Interviewer: What is the target, and where is its binding site?

Designer: It is an SCP2 domain-containing protein from unclassified Actinomycetota, possibly just one domain of it. The site combines nonpolar helical surface with loops and charged side chains. All structures and binding effects here are computed, not measured.

Interviewer: The target sequence is: MTDPTNEFFRELGTRGNEPLLKDATATVRFDITQDRQTDRWCLQINHGNVRVSTGDAEADGVIGAGRSLFNGIARGEVNAMAALLRGELTVDGEPDLLVLCQRLFPEPPRTRDRQPGATEGWRRS

The starting design, a 91-residue minibinder, is: SKEDEFIEAVLEEKNVDAFFSYIIKLFKEAGAPKRQIKIVKAFYKNVKKKKKKQGKKLSERDLRQYIETIKEILRIADKLKKKLKKKKKKQ

Co-folded model of the target and the binder:
């Protein structure tokens, strides 16, 4: 099974224009760390056009996360803003950069696609 | 859940501004890190922008994402309220 983080950035680089980002121009770097290794992915967003590269290019801000956490984000299982609030994810720069990137992450699982009472969030009232 | 229903009600109506005004005031009064306040403000700005674009009702995707974020904000707010109550009773 492929690594969700690698697959997310690979697939993202094939999307081209993202209409939800049409008002955005930013360069955002993701530093994803596991053990002693940090993988760096750069997103160049230009009026909805998203280009993905690797390396430590200059960026308007840097989003840092452990790979286990980011795998959860890439699978739609972890809310990135909530993780930021918990201190599990970091942003070097304005938090608005993560808000912008959140539109690129997979949607969380839908409760309507499941039988009533199946969703964990629903059961933890 | 009751928490989910409360959050949905806040997000669906004109209560968004009142809710976030209360939350930000609480964070400031309790001495929350400026970093957390900036995060809450950035999130609030995004919620307002999305409600403008989508009318009064948020998409299912946005609603689910916003509920999870707001639950975390409420957890932090609860801790801050307890700190303020303890501080006032000691004085």
């Amino acid at each position: 099974m492929t690594d969700p983080t690698n697959e997310f950035f690979r697939e993202l680089g094939t999307r081209g224009n993202e209409p939800l980002l049409k008002d955005a121009t930013a360069t955002v770097r993701f530093d994803i760390t596991q053990d002693r290794q940090t993988d760096r992915w750069c997103l160049q967003i230009n009026h909805g056009n998203v280009r993905v590269s690797t390396g430590d290019a200059e960026a308007d801000g840097v989003i840092g996360a452990g790979r286990s956490l980011f795998n959860g984000i890439a699978r739609g299982e972890v809310n990135a803003m909530a993780a930021l609030l918990r201190g599990e994810l970091t942003v070097d720069g304005e938090p608005d950069l993560l808000v912008l990137c959140q539109r690129l992450f997979p949607e969380p699982p839908r409760t309507r696609d499941r039988q009533p009472g199946a969703t964990e969030g629903w059961r933890r009232s | 859940s009751k928490e989910d229903e409360f959050i949905e009600a806040v997000l669906e109506e004109k209560n968004v501004d009142a809710f976030f005004s209360y939350i930000i005031k609480l964070f400031k009064e309790a001495g929350a890190p400026k970093r957390q306040i900036k995060i809450v403000k950035a999130f609030y700005k995004n919620v307002k922008k999305k409600k403008k674009k989508q009318g009064k009702k948020l998409s299912e995707r946005d609603l689910r994402q916003y509920i999870e974020t707001i639950k975390e904000i409420l957890r932090i707010a609860d801790k801050l309220k307890k700190k303020l109550k303890k501080k006032k009773k000691k004085q």

How do they meet?

Designer: Mainly through binder helices 3 and 4. Binder I39, I73 and I76 gather around target L85, while binder K45, R61 and E72 pair with target D96, E107 and R86, respectively. Each trial alters the working design, the best so far, and is compared with it.

Interviewer: What do V40F and R61Q do in trial 1?

Designer: Predicted binding is greatly reduced. In helix 3, F40 gains packing against target L85. In helix 4, however, glutamine loses arginine's salt bridge to target E107 and its hydrogen bonds to the backbone of R103 and F105. Those losses may matter, though the two substitutions cannot be separated.

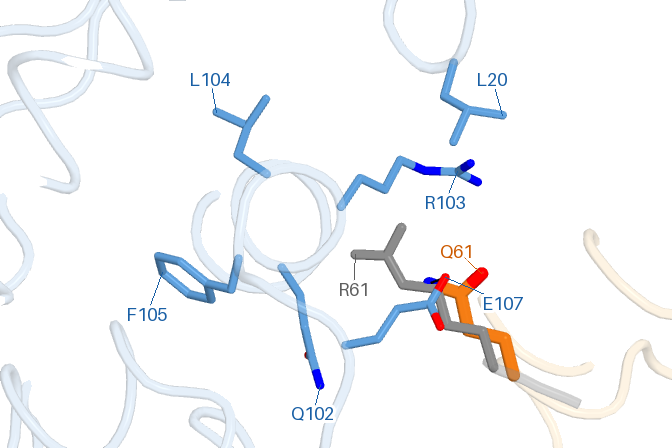
R61Q near target R103, F105 and E107, with the old side chain gray, the new orange and target residues blue. These views use one predicted model apiece and draw its polar contacts as dashes; some don't hold up in repeat predictions, and the text doesn't count them.

Interviewer: Trial 2 makes R64P and I76F, both in helix 4.

Designer: The variant is far less likely to bind, by the model. R64 originally contacts target P109 and R110, and I76 rests on target L85. The variant cannot be placed reliably, so its contacts are unknown. Proline could disrupt the helix, or phenylalanine could crowd the interface.

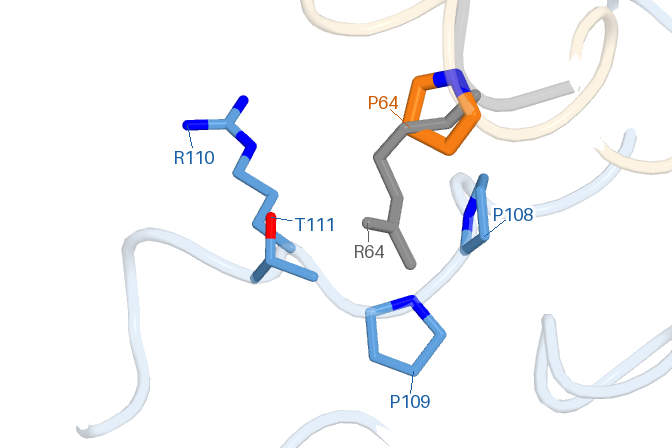
R64P near target P109 and R110, with the variant laid onto the earlier pose.

Interviewer: And F43M with K45R, in helix 3, for trial 3?

Designer: Predicted binding is improved, and both enter the working design. R45 keeps lysine's salt bridge to target D96. F43 only grazes target M81, and methionine makes no lasting contact. Arginine offers more ways to hydrogen-bond a carboxylate, but the contacts do not explain the gain.

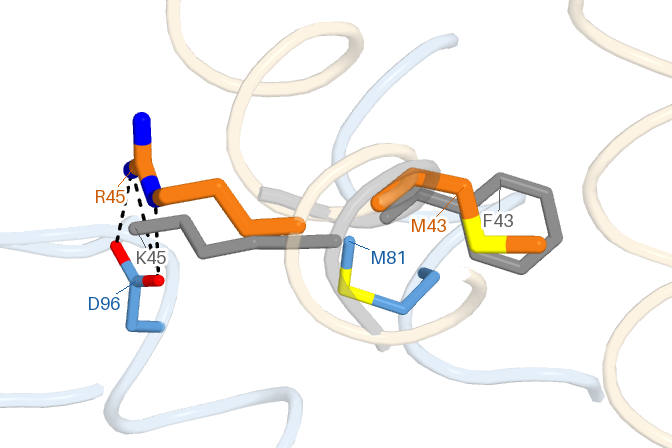
K45R and F43M with target D96 and M81.

Interviewer: What about trial 4, K50I and L63K?

Designer: The pair is predicted to strengthen binding and is carried forward. K50, in helix 3, puts a positive charge near target R103, whereas isoleucine is neutral and just brushes it. Relief of repulsion is a plausible reason. Position 63 has no consistent target contact either way, though it could contribute indirectly.

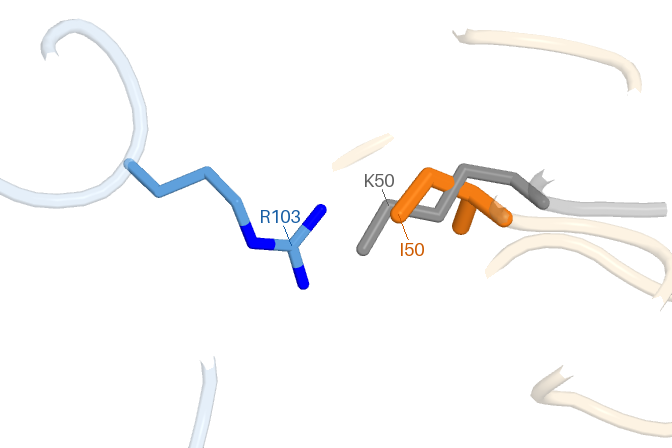
K50I beside target R103.

Interviewer: Trial 5 tries T69M and E72R in helix 4.

Designer: Predicted binding is sharply reduced. T69 normally hydrogen-bonds to target N79 and sits against M81, while binder E72 lies across target A82 and L85 and pairs with R86. No dependable pose emerges for the variant. Methionine lacks the hydroxyl and arginine could repel target R86, so either may be responsible.

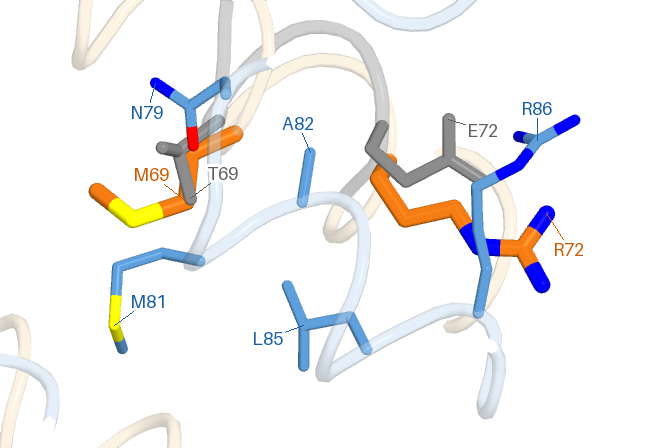
E72R and T69M with target N79, M81, A82, L85 and R86.

Interviewer: How does trial 6, R45I with R61N, fare?

Designer: It is less likely to bind, by the model. Isoleucine cannot continue the salt bridge to target D96. N61 still touches target E107, but loses the charge pairing and the backbone hydrogen bonds, which in this working design go to target Q102 and F105. Both helices give up polar anchors, probably accounting for the drop.

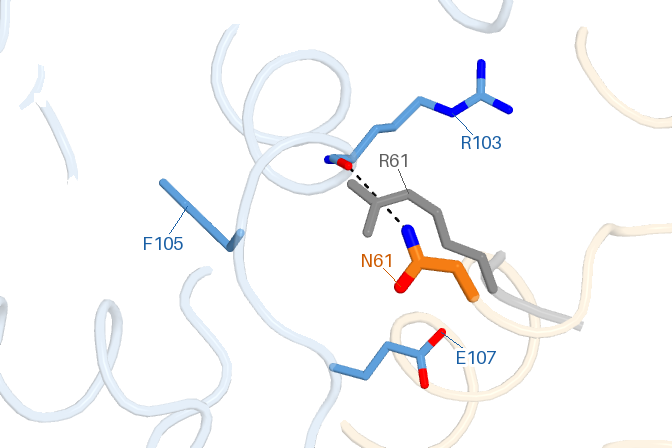
R61N near target R103, F105 and E107, with the old binder laid onto the new pose.

Interviewer: Trial 7 brings R35Q and I39R to helix 3.

Designer: Together they are predicted to weaken binding greatly. Q35 loses arginine's hydrogen bond to the backbone of target L84. R39 makes such a bond itself and still touches target L84 and P95, but gives up isoleucine's contact with L85. A charge in this nonpolar patch is probably costly.

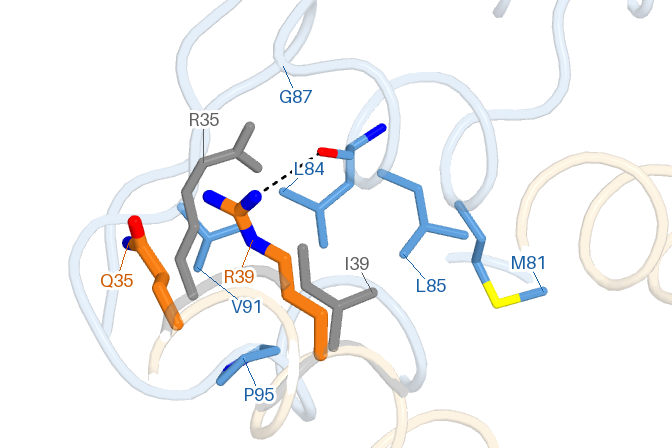
I39R and R35Q with target L84, L85 and P95.

Interviewer: What happens with A42V and R61F in trial 8?

Designer: Predicted binding is essentially unchanged, and neither is kept. Valine, like alanine, lies against target P95 and D96. F61 loses arginine's hydrogen bonds and salt bridge, but its ring meets target L20, R103 and E107. That broader packing may compensate, as may a new hydrogen bond from binder N46 to target D96.

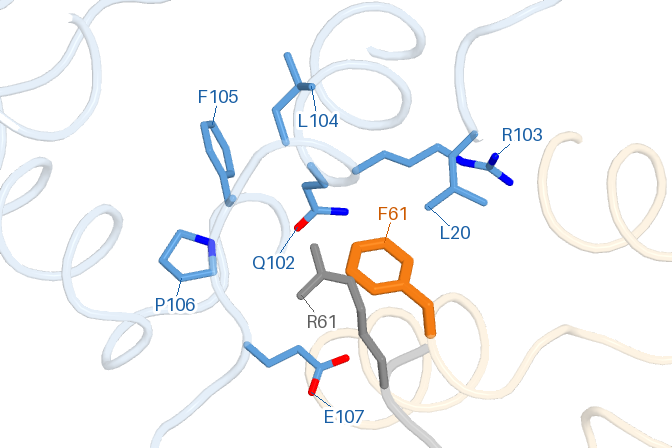
R61F among target L20, R103 and E107.

Interviewer: And K38N with R61Y in trial 9?

Designer: The variant is about as likely to bind, by the model, so the working design stays. N38, in helix 3, retains little of lysine's contact with target P95. Tyrosine preserves the hydrogen bonds to the backbone of target Q102 and F105 and lies against R103 and E107. Position 61 apparently need not be charged.

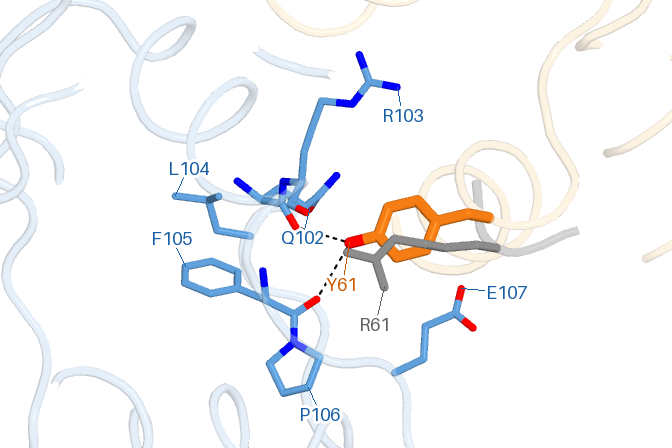
R61Y with target Q102, R103, F105 and E107.

Interviewer: Trial 10 pairs R61E with E68L.

Designer: Predicted binding is reduced. The pose shifts, and E61 only skims target L20 and E107, with arginine's bonds gone. Glutamate is a poor partner for backbone carbonyls and a nearby carboxylate, a likely cause. Farther along helix 4, L68 keeps the contact with target N79 and adds P108.

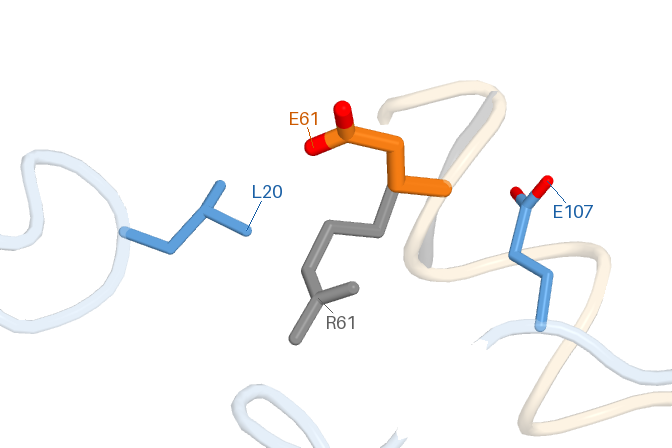
R61E near target L20 and E107, with the old binder laid onto the new pose.

Interviewer: What comes of R45Q and T69S in trial 11?

Designer: The variant is much less likely to bind, by the model. Q45 loses the salt bridge to target D96. Serine retains a hydroxyl, yet loses threonine's hydrogen bond to target N79 and its packing on M81. Threonine's methyl may help seat that hydroxyl, although the loss at position 45 could matter as much.

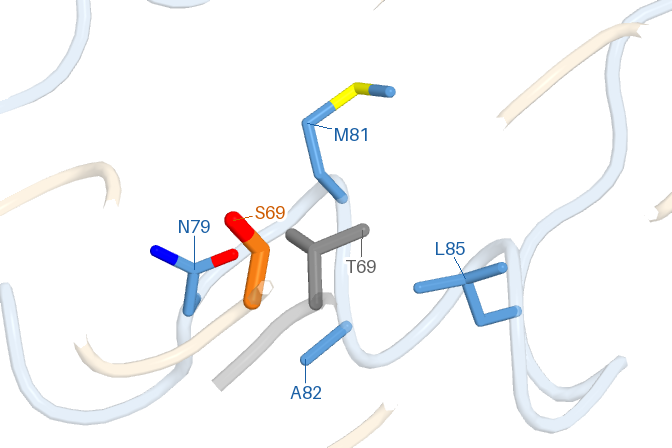
T69S with target N79, M81, A82 and L85.

Interviewer: Trial 12 makes K53G and Q65L.

Designer: Predicted binding is about the same, and neither is adopted. Glycine removes helix 3's salt bridge to target D23. Leucine, in helix 4, drops a hydrogen bond to the backbone of target Q102, but still rests against that residue and keeps its own backbone bond to target N79. Both lost interactions look dispensable.

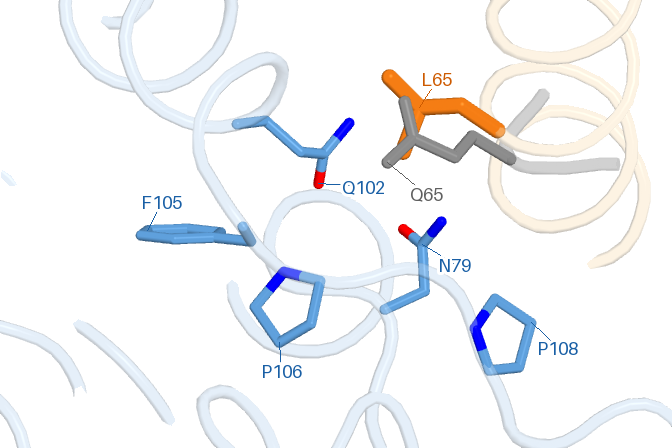
Q65L with target N79 and Q102.

Interviewer: What about R64Q and E68D in trial 13?

Designer: They are predicted to weaken binding. R64, which in this working design pairs with target E107, gives way to a glutamine touching target T111. D68 stays against target N79 and gains a salt bridge to R110. One charge pair replaces another, so the contacts offer no clear explanation.

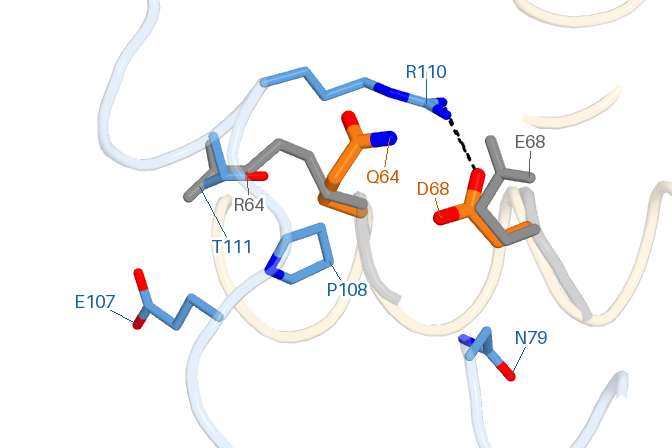
E68D and R64Q with target N79, E107, R110 and T111.

Interviewer: Trial 14 tries R61H with R64K.

Designer: Predicted binding is improved, and both join the working design. Histidine keeps the backbone hydrogen bonds to target Q102 and F105, exchanges the E107 salt bridge for a hydrogen bond, and adds packing against L20 and R103. K64 retains its position's salt bridge to target E107 and also lies against it. Combining a ring with hydrogen bonding may be the advantage, though binder Q36, N46 and Q65 also gain contacts.

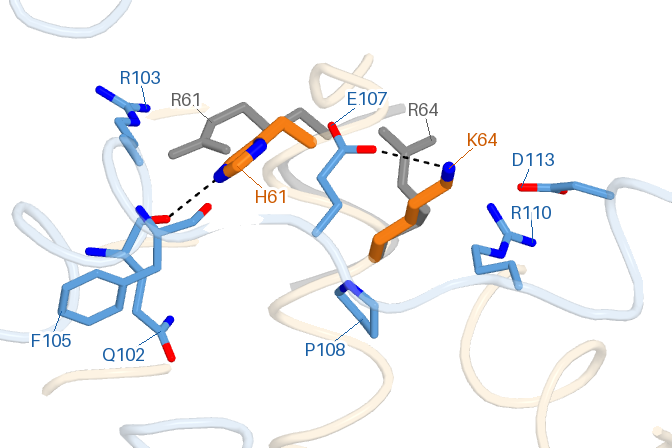
R61H and R64K near target Q102, R103, F105 and E107, with the old binder laid onto the new pose.

Interviewer: And K2Y with K64G in trial 15?

Designer: Predicted binding is effectively unchanged, so the working design stands. Position 2, in helix 1, stays clear of the target. Glycine gives up the salt bridge and nearly all contact with target E107, suggesting that this pairing is optional, at least with H61 present.

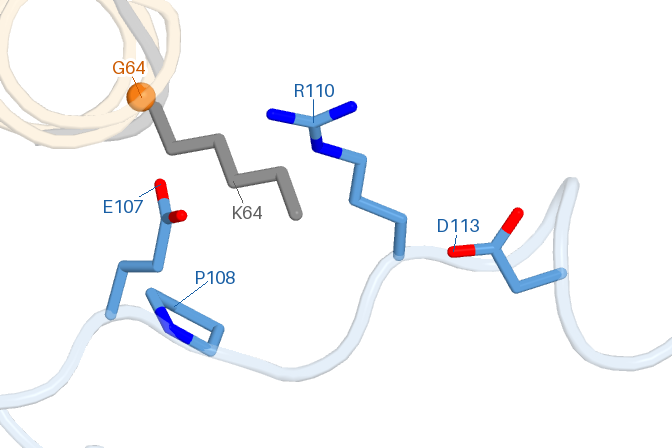
K64G beside target E107.

Interviewer: Trial 16 makes E8D and I76S.

Designer: This variant is less likely to bind, by the model. Neither acid at position 8, in helix 1, engages the target. Small, polar serine hardly reaches target L85, which isoleucine covers, so lost hydrophobic packing is the likelier cause.

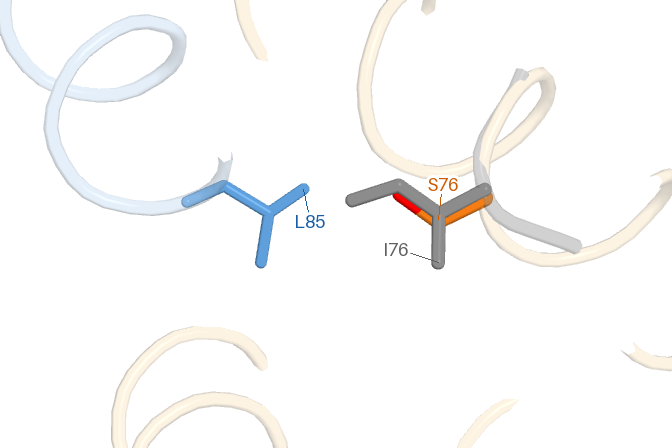
I76S beside target L85, with the old binder laid onto the new pose.

Interviewer: How do K2E and E72V fare in trial 17?

Designer: Predicted binding is reduced. Position 2 again makes no lasting contact. Valine still meets target A82 and L85, but loses glutamate's packing and salt bridge with R86. Nonpolar contact alone seems insufficient at position 72.

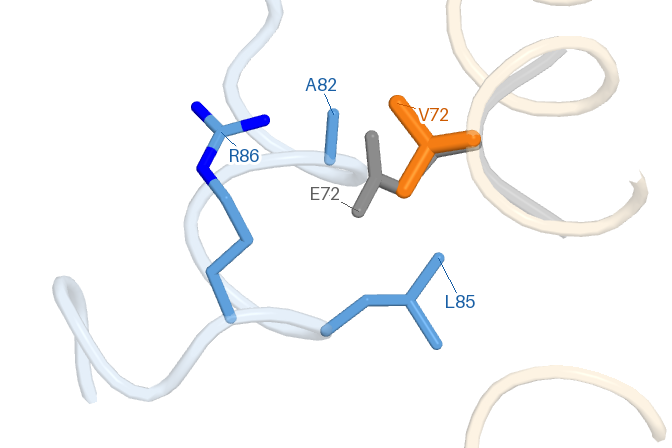
E72V with target A82, L85 and R86, with the old binder laid onto the new pose.

Interviewer: What do E5P and K38N do in trial 18?

Designer: They leave predicted binding largely unchanged and are not kept. Proline, in helix 1, removes a faint contact with target A118, and N38 loosens the contact with target P95. As in trial 9, lysine at position 38 appears replaceable.

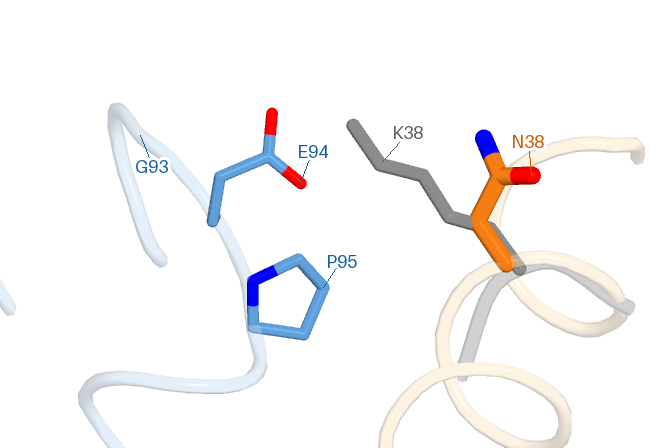
K38N near target G93, E94 and P95.

Interviewer: Which design is best overall?

Designer: The one from trial 14, carrying F43M, K45R, K50I, R61H, L63K and R64K. Its interface is modelled with confidence, and its predicted binding is greatly improved over the start.

Its sequence is: SKEDEFIEAVLEEKNVDAFFSYIIKLFKEAGAPKRQIKIVKAMYRNVKKIKKKQGKKLSEHDKKQYIETIKEILRIADKLKKKLKKKKKKQ

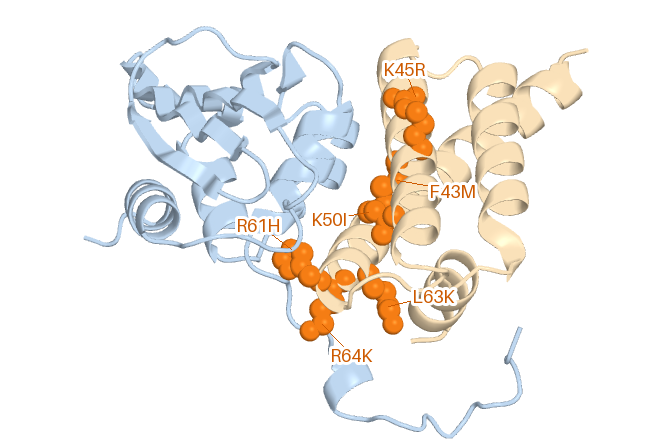
The final complex, with the target pale blue, the binder pale orange and side chains that differ from the start as orange spheres.

Interviewer: What does this target want from a binder?

Designer: The predictions favor nonpolar side chains around target L85, with isoleucine at binder positions 39 and 76. They favor polar anchors nearby: R35 to the target L84 backbone, R45 to target D96, T69 to target N79 and E72 to target R86. Position 61 does best as histidine, which both packs and hydrogen-bonds, while arginine, tyrosine and phenylalanine look workable. Binder positions 38, 53 and 65 appear tolerant, and 64 accepts lysine or glycine.

Because substitutions come in pairs, individual roles remain inferences. Still, the predictions argue against positive charge at binder positions 39, 50 and 72, proline at 64, glutamine, asparagine or glutamate at 61, and shrinking 69 or 76 to serine.